Researcher: How does an antibody grip a site made mostly of loops, where aromatic rings and prolines sit among positively charged side chains? The target is a Panicoideae protein containing a replication protein A 70 kDa subunit B/D first OB fold domain.

Target: MGDILIPSLMVGDCSHSLCVRASRLWEFLDPQDDSRLLHTDLVLLDEEKNSIHAQIYPPLCQQFSALLDEGAVYNLKYFLVRKANRFYKPVENCNMISFTKWTTVEVVLQIPPAFPVCTYNLTPIE

Starting antibody Fv: VH: QVQLQESGPGLVKPSQTLSLTCSFSGFSFSADRMAIGWIRQPSGKGLEWLAYIMFDDRKFYNPSLKSRLTISKDTSKNQVSLKITSVTAADTAVYFCARAKPGPIDYWGQGTLVTVSS VL: DIQMTQSTSSLSASVGDRVTITCRASQRIEDWLAWYQQKPGKAVKLLIYYASNLQSGVPSRFSGSGSGTDYTLTISSLQQEDFATYFCQQFLVLPETFGQGTKLEIK

A model of the two together, with the target as the first chain:
């Protein structure tokens, strides 16, 4: 289980464990070159429906894309909390998460029944 | 006052095993959730990362040397050790101990010179 | 692996000069870059992390800039104690990799 909820995260935090559902997962491509991945993005939900945006930059995208499925619940460790980019805010949270080379992603198989459920079409956010 | 101090043999003969120890103070490896690693610099050349060990015992090795490297920790002694097997003259370098967490290396030791020579 | 290139191996400058040292990554590292100072007989010192953040205790004359693949360390008014070798490093992925260094010699 995670040791913290999303509202308690602070910029610069990197040692917490967070239990979240990957409620959205998409790739952000270069508008001028659709063969170029700029980053992979997620919207994460904790057990109290708080949300936060997360990003993964190349070349880390390959490492994590095989581990992450939209709709699944994960324990995340060793991510970096950063200030959200005011020009690209998929959610209202002032903070965002960056995956790092240390980040671990462990699937949660026995999800508590009260954990929020969110389902989407996998349409990229523009 | 974070401190890292390398200790090594100075001189090692070819084909032998090089053993290095990093003694650290001013922080808790486990409580501060740190990584400690090794970087080397051959004379007149660039820096090369060798290995990290995390407080939770995860180990990471440079793929170019992976089969020759072993990193370990002794938290009761505040020490991290690196072994390099089957050394050659190409392993002659200054060896640095370094501390990191998710982010850059924030503290380095002074380095210890190891020469591989007959 | 991500290669880090510092095209200038040495620079000569005078006390008071503005000095610029450059670093290029072989692929985008998105500000996951640090700058270090190395002096003979002393521990290597972190100056700048995440491309532009000044490490605590580092004088404000040091600054970092750049994005994507191209990064710059600037010393706005060179002091005598700034004679050293400067390295960039990417810390986005393993293996972590370093530039070959730029030696700053004070005239």
């Amino acid at each position: 289980m995670g040791d913290i909820l999303i509202p308690s995260l602070m910029v610069g935090d990197c040692s917490h464990s967070l239990c979240v559902r990957a409620s959205r997962l998409w790739e952000f491509l270069d508008p001028q070159d659709d063969s170029r991945l700029l980053h992979t993005d997620l919207v994460l939900l904790d057990e109290e429906k708080n949300s936060i945006h997360a990003q993964i930059y190349p070349p880390l995208c390959q490492q994590f894309s095989a581990l992450l499925d939209e709709g699944a619940v994960y324990n995340l460790k060793y991510f970096l909390v950063r200030k959200a980019n005011r020009f690209y805010k998929p959610v209202e949270n002032c903070n965002m998460i960056s995956f790092t080379k240390w980040t671990t992603v462990e699937v949660v198989l026995q999800i508590p029944p009260a954990f929020p459920v969110c389902t989407y079409n996998l349409t990229p956010i523009e | 006052q974070v401190q890292l101090q390398e200790s090594g043999p100075g001189l090692v003969k070819p084909s032998q095993t090089l053993s290095l120890t990093c003694s650290f103070s001013g922080f808790s490896f486990s409580a501060d959730r740190m990584a400690i690693g090794w970087i080397r610099q051959p004379s007149g050349k660039g820096l090369e990362w060798l290995a990290y060990i995390m407080f939770d015992d995860r180990k990471f090795y440079n793929p170019s040397l992976k089969s020759r490297l072993t990193i370990s920790k002794d938290t009761s002694k505040n020490q991290v050790s690196l072994k390099i097997t089957s050394v050659t003259a190409a392993d002659t370098a200054v060896y640095f101990c370094a501390r990191a967490k998710p982010g850059p290396i924030d503290y380095w030791g002074q380095g210890t010179l190891v020469t591989v020579s007959s | 692996d991500i290669q880090m290139t510092q095209s200038t191996s040495s620079l000569s400058a005078s006390v008071g000069d503005r000095v610029t040292i450059t670093c290029r990554a072989s692929q985008r590292i998105e500000d996951w870059l640090a700058w270090y100072q190395q002096k003979p007989g002393k521990a290597v010192k972190l100056l700048i992390y995440y491309a532009s953040n000044l490490q605590s205790g580092v004088p404000s004359r040091f600054s970092g800039s750049g994005s994507g693949t191209d990064y710059t360390l600037t010393i706005s008014s060179l002091q005598q104690e700034d004679f050293a070798t400067y390295f960039c490093q990417q810390f986005l992925v393993l293996p972590e990799t370093f530039g070959q260094g730029t030696k700053l010699e004070i005239k």

Modeller: It has to cover nonpolar surface while leaving polar groups with partners or water. All structures and binding effects here are computed, not measured, and may be mistaken. Numbering is sequential along each chain.

Researcher: How do you rate alanine in place of both heavy-chain Pro102 and light-chain Tyr50?

Modeller: Very harmful, by prediction. The proline, in CDR-H3, rests against target Cys14, Thr100 and Trp102, and the tyrosine, in CDR-L2, against target Leu80. No reliable pose emerges with the alanines. Lost packing is plausible, but neither edit can be blamed alone.

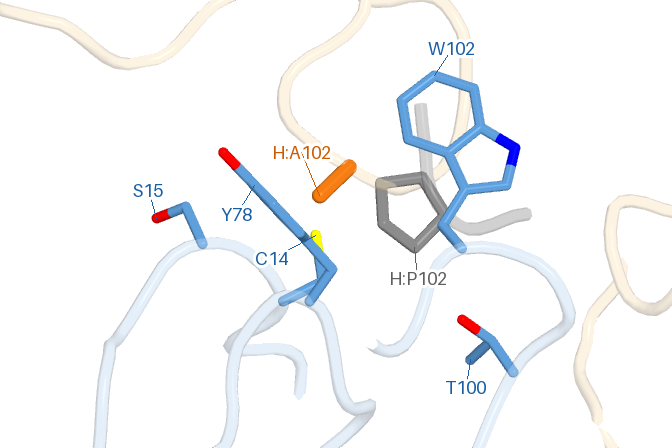
Alanine in place of heavy-chain Pro102 near target Cys14, Thr100 and Trp102, with the old side chain gray, the new orange and target residues blue. These views use one predicted model apiece and draw its polar contacts as dashes; the text counts only contacts that most of the models share.

Researcher: Does leucine in place of heavy-chain Pro102 improve recognition?

Modeller: Yes, predicted recognition improves, making this the best design so far. Leucine keeps target Cys14 and Trp102 and trades Thr100 for Tyr78, although light-chain Trp32 loses target Ser98. The longer nonpolar side chain probably suits those aromatic neighbours.

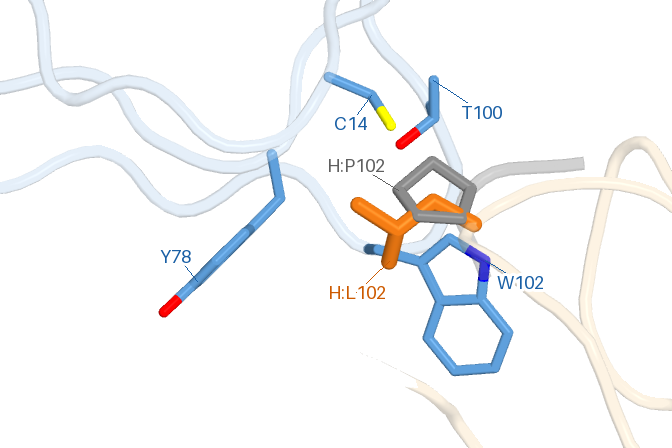
Leucine in place of heavy-chain Pro102, with target Cys14, Tyr78, Thr100 and Trp102.

Researcher: Can methionine in place of light-chain Val93 out-bind that design?

Modeller: No, it is predicted to fall far short. This CDR-L3 valine sits against target Pro59 and Leu60. Methionine may be too long, though its pose is too uncertain to tell.

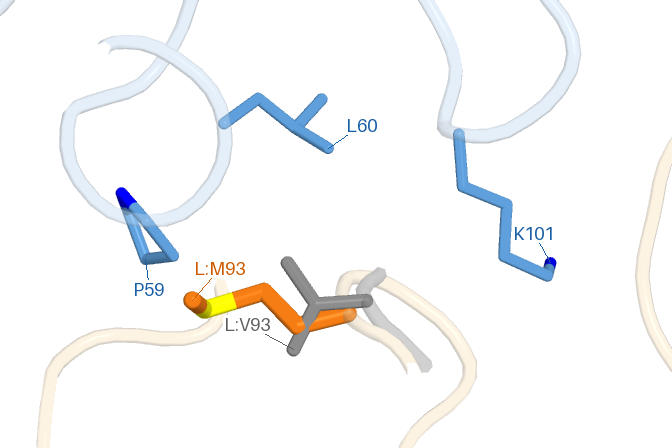
Methionine in place of light-chain Val93, overlaid on the earlier pose beside target Pro59 and Leu60.

Researcher: How does methionine in place of light-chain Leu92 fare?

Modeller: Far worse in the predictions. Leucine touches target Tyr57, Pro59 and Leu60, while the variant has no dependable placement. Both are nonpolar, so shape may matter.

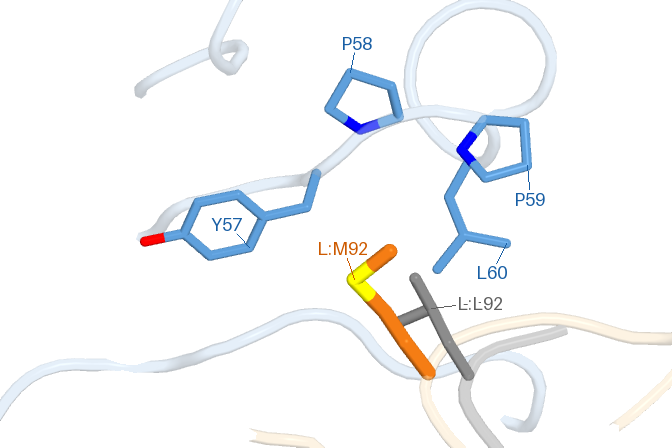
Methionine in place of light-chain Leu92, with target Tyr57, Pro59 and Leu60.

Researcher: How does affinity compare with tryptophan in place of light-chain Phe91 and histidine in place of light-chain Leu94?

Modeller: Predicted affinity falls short of the best design so far. Tryptophan keeps the backbone hydrogen bond to target Lys101, and histidine touches target Trp102 as well as Lys101. Among other shifts, light-chain Tyr50 gains a hydrogen bond to target Arg82 and heavy-chain Arg58 leaves target Tyr78. These contacts do not explain the decline.

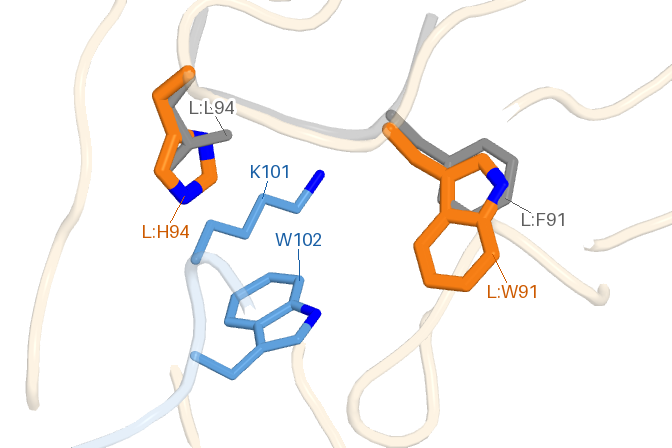
Tryptophan and histidine in place of light-chain Phe91 and Leu94, with target Lys101 and Trp102.

Researcher: How does tyrosine in place of light-chain Leu92 affect the favourability of binding?

Modeller: It is computed to drop sharply. Leucine's fit against target Tyr57, Pro59 and Leu60 gives way to an uncertain pose. With methionine also losing, this patch seems to prefer leucine's compact branching.

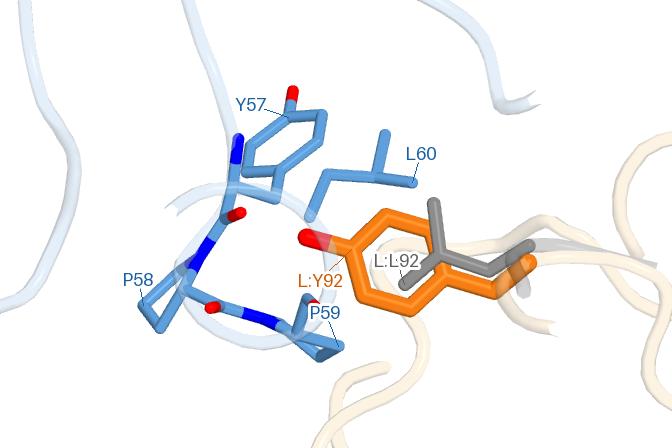
Tyrosine in place of light-chain Leu92, overlaid on the earlier pose beside target Tyr57, Pro59 and Leu60.

Researcher: Rate isoleucine in place of heavy-chain Phe60.

Modeller: Very harmful, the predictions suggest. Both residues touch target Trp102 from CDR-H2, while heavy-chain Met54 replaces Arg58 against target Tyr78. A flat ring probably meets tryptophan better than a branched chain does.

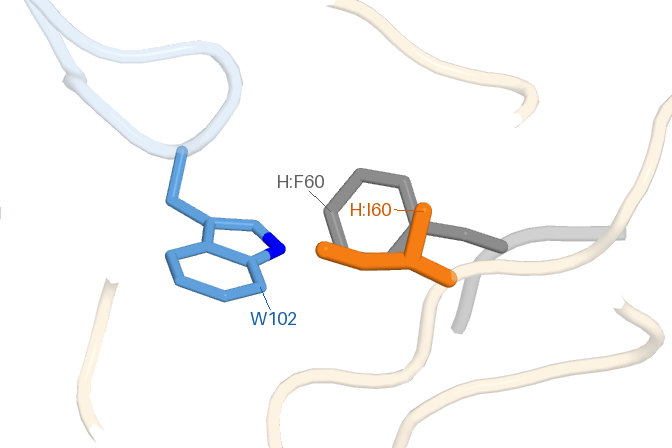
Isoleucine in place of heavy-chain Phe60, with target Trp102.

Researcher: Does methionine in place of light-chain Phe91 improve recognition?

Modeller: No, modelled recognition worsens greatly. The backbone hydrogen bond to target Lys101 disappears, the antibody shifts, and heavy-chain Tyr52 and Phe60 lose target Trp102. Since tryptophan keeps that bond, an aromatic side chain may hold this backbone in position.

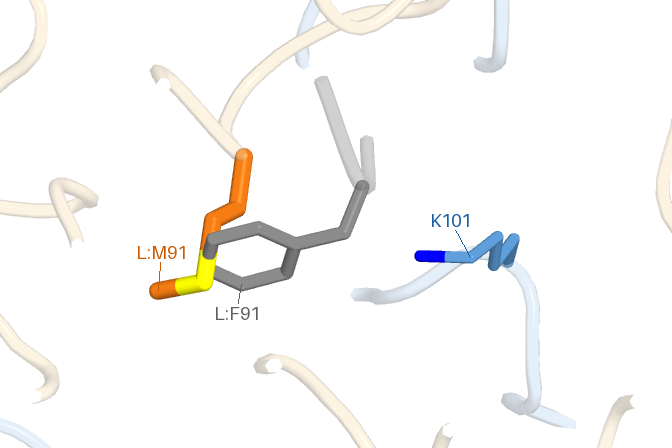
Methionine in place of light-chain Phe91, with target Lys101.

Researcher: Can serine in place of light-chain Trp32 out-bind the best design so far?

Modeller: No, it is expected to fall far short. This CDR-L1 tryptophan covers target Leu80 and Thr100. Serine yields no trustworthy pose, and is probably too small and polar to replace that surface.

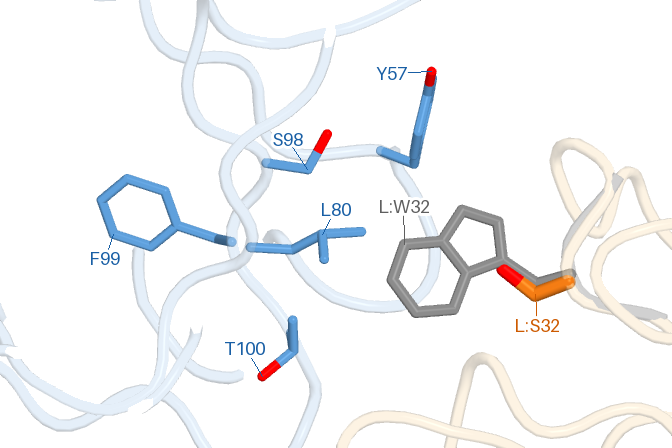
Serine in place of light-chain Trp32, overlaid on the earlier pose beside target Tyr57, Leu80 and Thr100.

Researcher: How does valine in place of heavy-chain Phe60 fare?

Modeller: Far worse, as modelled. Like isoleucine, valine still reaches target Trp102, which suggests that contact alone cannot substitute for phenylalanine's broad ring.

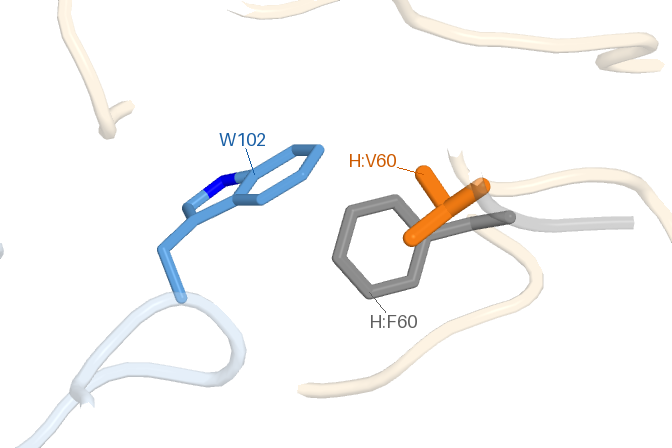
Valine in place of heavy-chain Phe60, with target Trp102.

Researcher: How does affinity compare with phenylalanine in place of light-chain Leu94?

Modeller: Predicted affinity is far higher, and this becomes the best design so far. Leucine touches only target Lys101, while phenylalanine adds Trp102, plausibly enclosing it with another ring. Other contacts shift too, with heavy-chain Leu102 gaining target Ser15. Histidine also reaches target Trp102, so its polarity or the accompanying edit may account for that earlier loss.

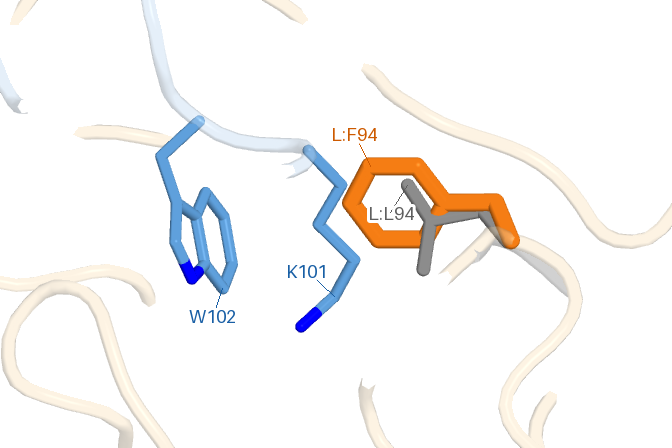
Phenylalanine in place of light-chain Leu94, with target Lys101 and Trp102.

Researcher: Do histidine in place of light-chain Glu30 and phenylalanine in place of light-chain Trp32 improve recognition?

Modeller: Yes, predicted recognition improves, and both carry forward. Histidine keeps target Tyr57 and hydrogen-bonds through its backbone to target Arg82. The smaller ring keeps target Leu80, exchanging Tyr57 and Ser98 for Thr100. Light-chain Asp31 gains a salt bridge with target Arg82, while light-chain Leu92 loses target Pro59. Engaging the arginine may help, but neither edit earns separate credit.

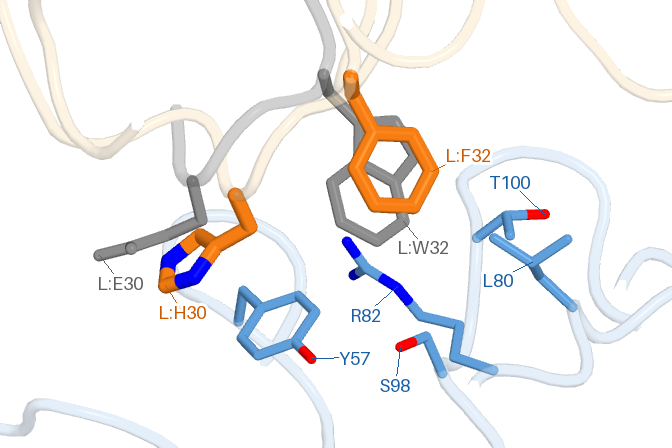
Histidine and phenylalanine in place of light-chain Glu30 and Trp32, with target Tyr57, Leu80, Arg82 and Thr100.

Researcher: Rate glycine in place of heavy-chain Lys101.

Modeller: Neutral, by prediction, and it is not kept. Both residues only graze target Cys14, so this side chain seems to contribute little.

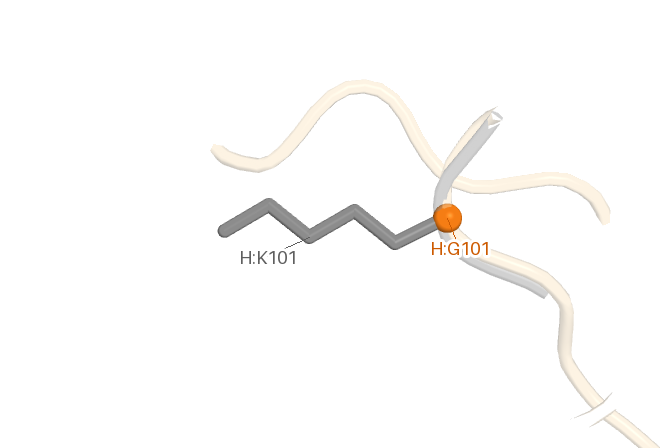
Glycine in place of heavy-chain Lys101, with no target residue close enough to draw.

Researcher: Does restoring proline in place of heavy-chain Leu102 improve recognition?

Modeller: No, computed recognition worsens greatly. Proline retains target Cys14, Tyr78 and Trp102 but loses Ser15, and light-chain His30 loses its bond to target Arg82. Leucine's advantage therefore seems to lie in overall fit, beyond simply reaching the tyrosine.

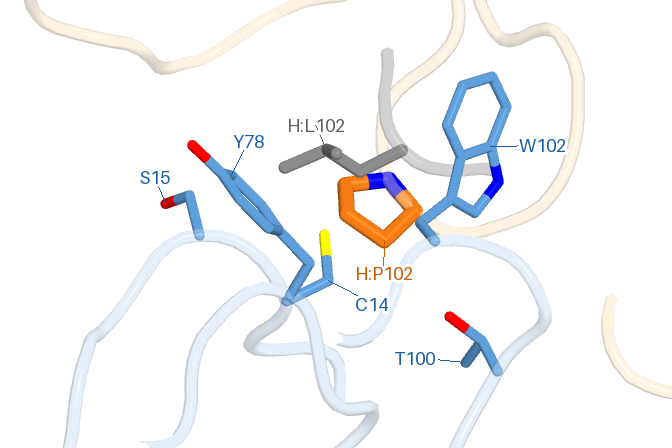
Proline in place of heavy-chain Leu102, with target Cys14, Ser15, Tyr78 and Trp102.

Researcher: Can arginine in place of light-chain Phe94 out-bind the best design so far?

Modeller: No, its predicted binding is far weaker. Arginine loses target Trp102 and stays against target Lys101, where two positive charges probably repel.

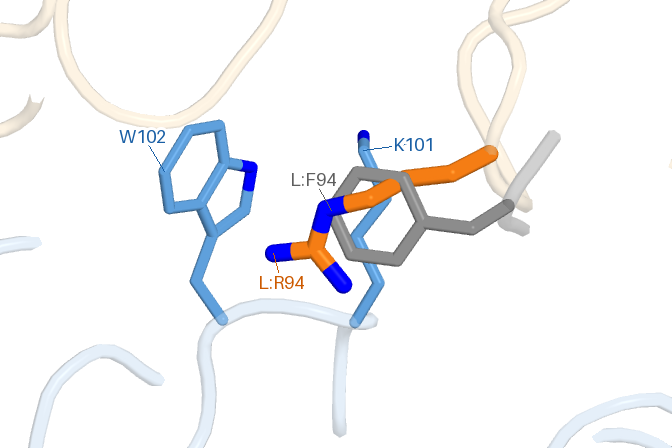
Arginine in place of light-chain Phe94, with target Lys101 and Trp102.

Researcher: How do methionine in place of heavy-chain Asp56 and leucine in place of heavy-chain Arg58 fare?

Modeller: This CDR-H2 pair is predicted to fare worse. Methionine lies against target Tyr78, which aspartate only brushes, but leucine forfeits arginine's hydrogen bond to the target Trp102 backbone and makes no lasting contact. That loss may outweigh the added packing, though the effects cannot be separated.

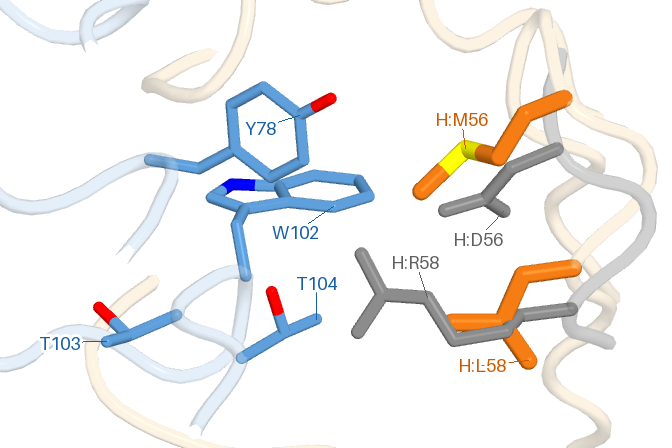
Methionine and leucine in place of heavy-chain Asp56 and Arg58, with target Tyr78 and Trp102.

Researcher: Which design is best overall?

Modeller: The one carrying heavy-chain Leu102 and light-chain His30, Phe32 and Phe94, predicted to bind far better than the start.

Its sequence: VH: QVQLQESGPGLVKPSQTLSLTCSFSGFSFSADRMAIGWIRQPSGKGLEWLAYIMFDDRKFYNPSLKSRLTISKDTSKNQVSLKITSVTAADTAVYFCARAKLGPIDYWGQGTLVTVSS VL: DIQMTQSTSSLSASVGDRVTITCRASQRIHDFLAWYQQKPGKAVKLLIYYASNLQSGVPSRFSGSGSGTDYTLTISSLQQEDFATYFCQQFLVFPETFGQGTKLEIK

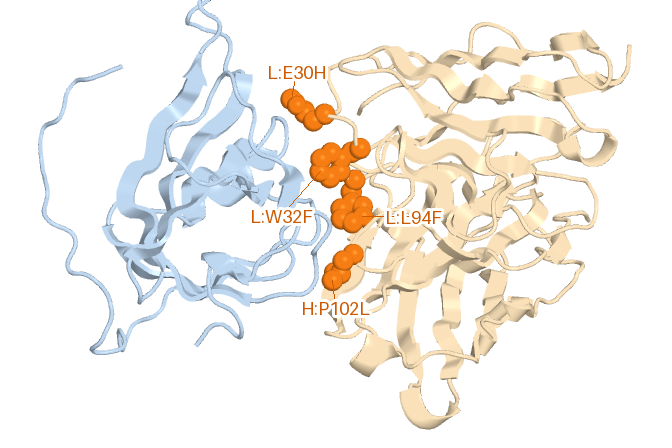
The final complex, with the target pale blue, the binder pale orange and side chains that differ from the start as orange spheres.

Researcher: What does this target want from a binder?

Modeller: The predictions favour surrounding target Trp102 with rings at heavy-chain 52 and 60 and light-chain 94, plus heavy-chain Met54 and Leu102. They favour compact, branched light-chain Leu92 and Val93 near target Leu60, and a ring at light-chain 32 over target Leu80.

Polar partners complete the modelled interface: heavy-chain Arg58 for the target Trp102 backbone, light-chain Glu96 and the Phe91 backbone for target Lys101, and light-chain Asp31 and the His30 backbone for target Arg82.

The predictions discourage isoleucine or valine at heavy-chain 60 and proline at heavy-chain 102. In the light chain, they discourage serine at 32, methionine at 91 through 93, tyrosine at 92 and arginine at 94.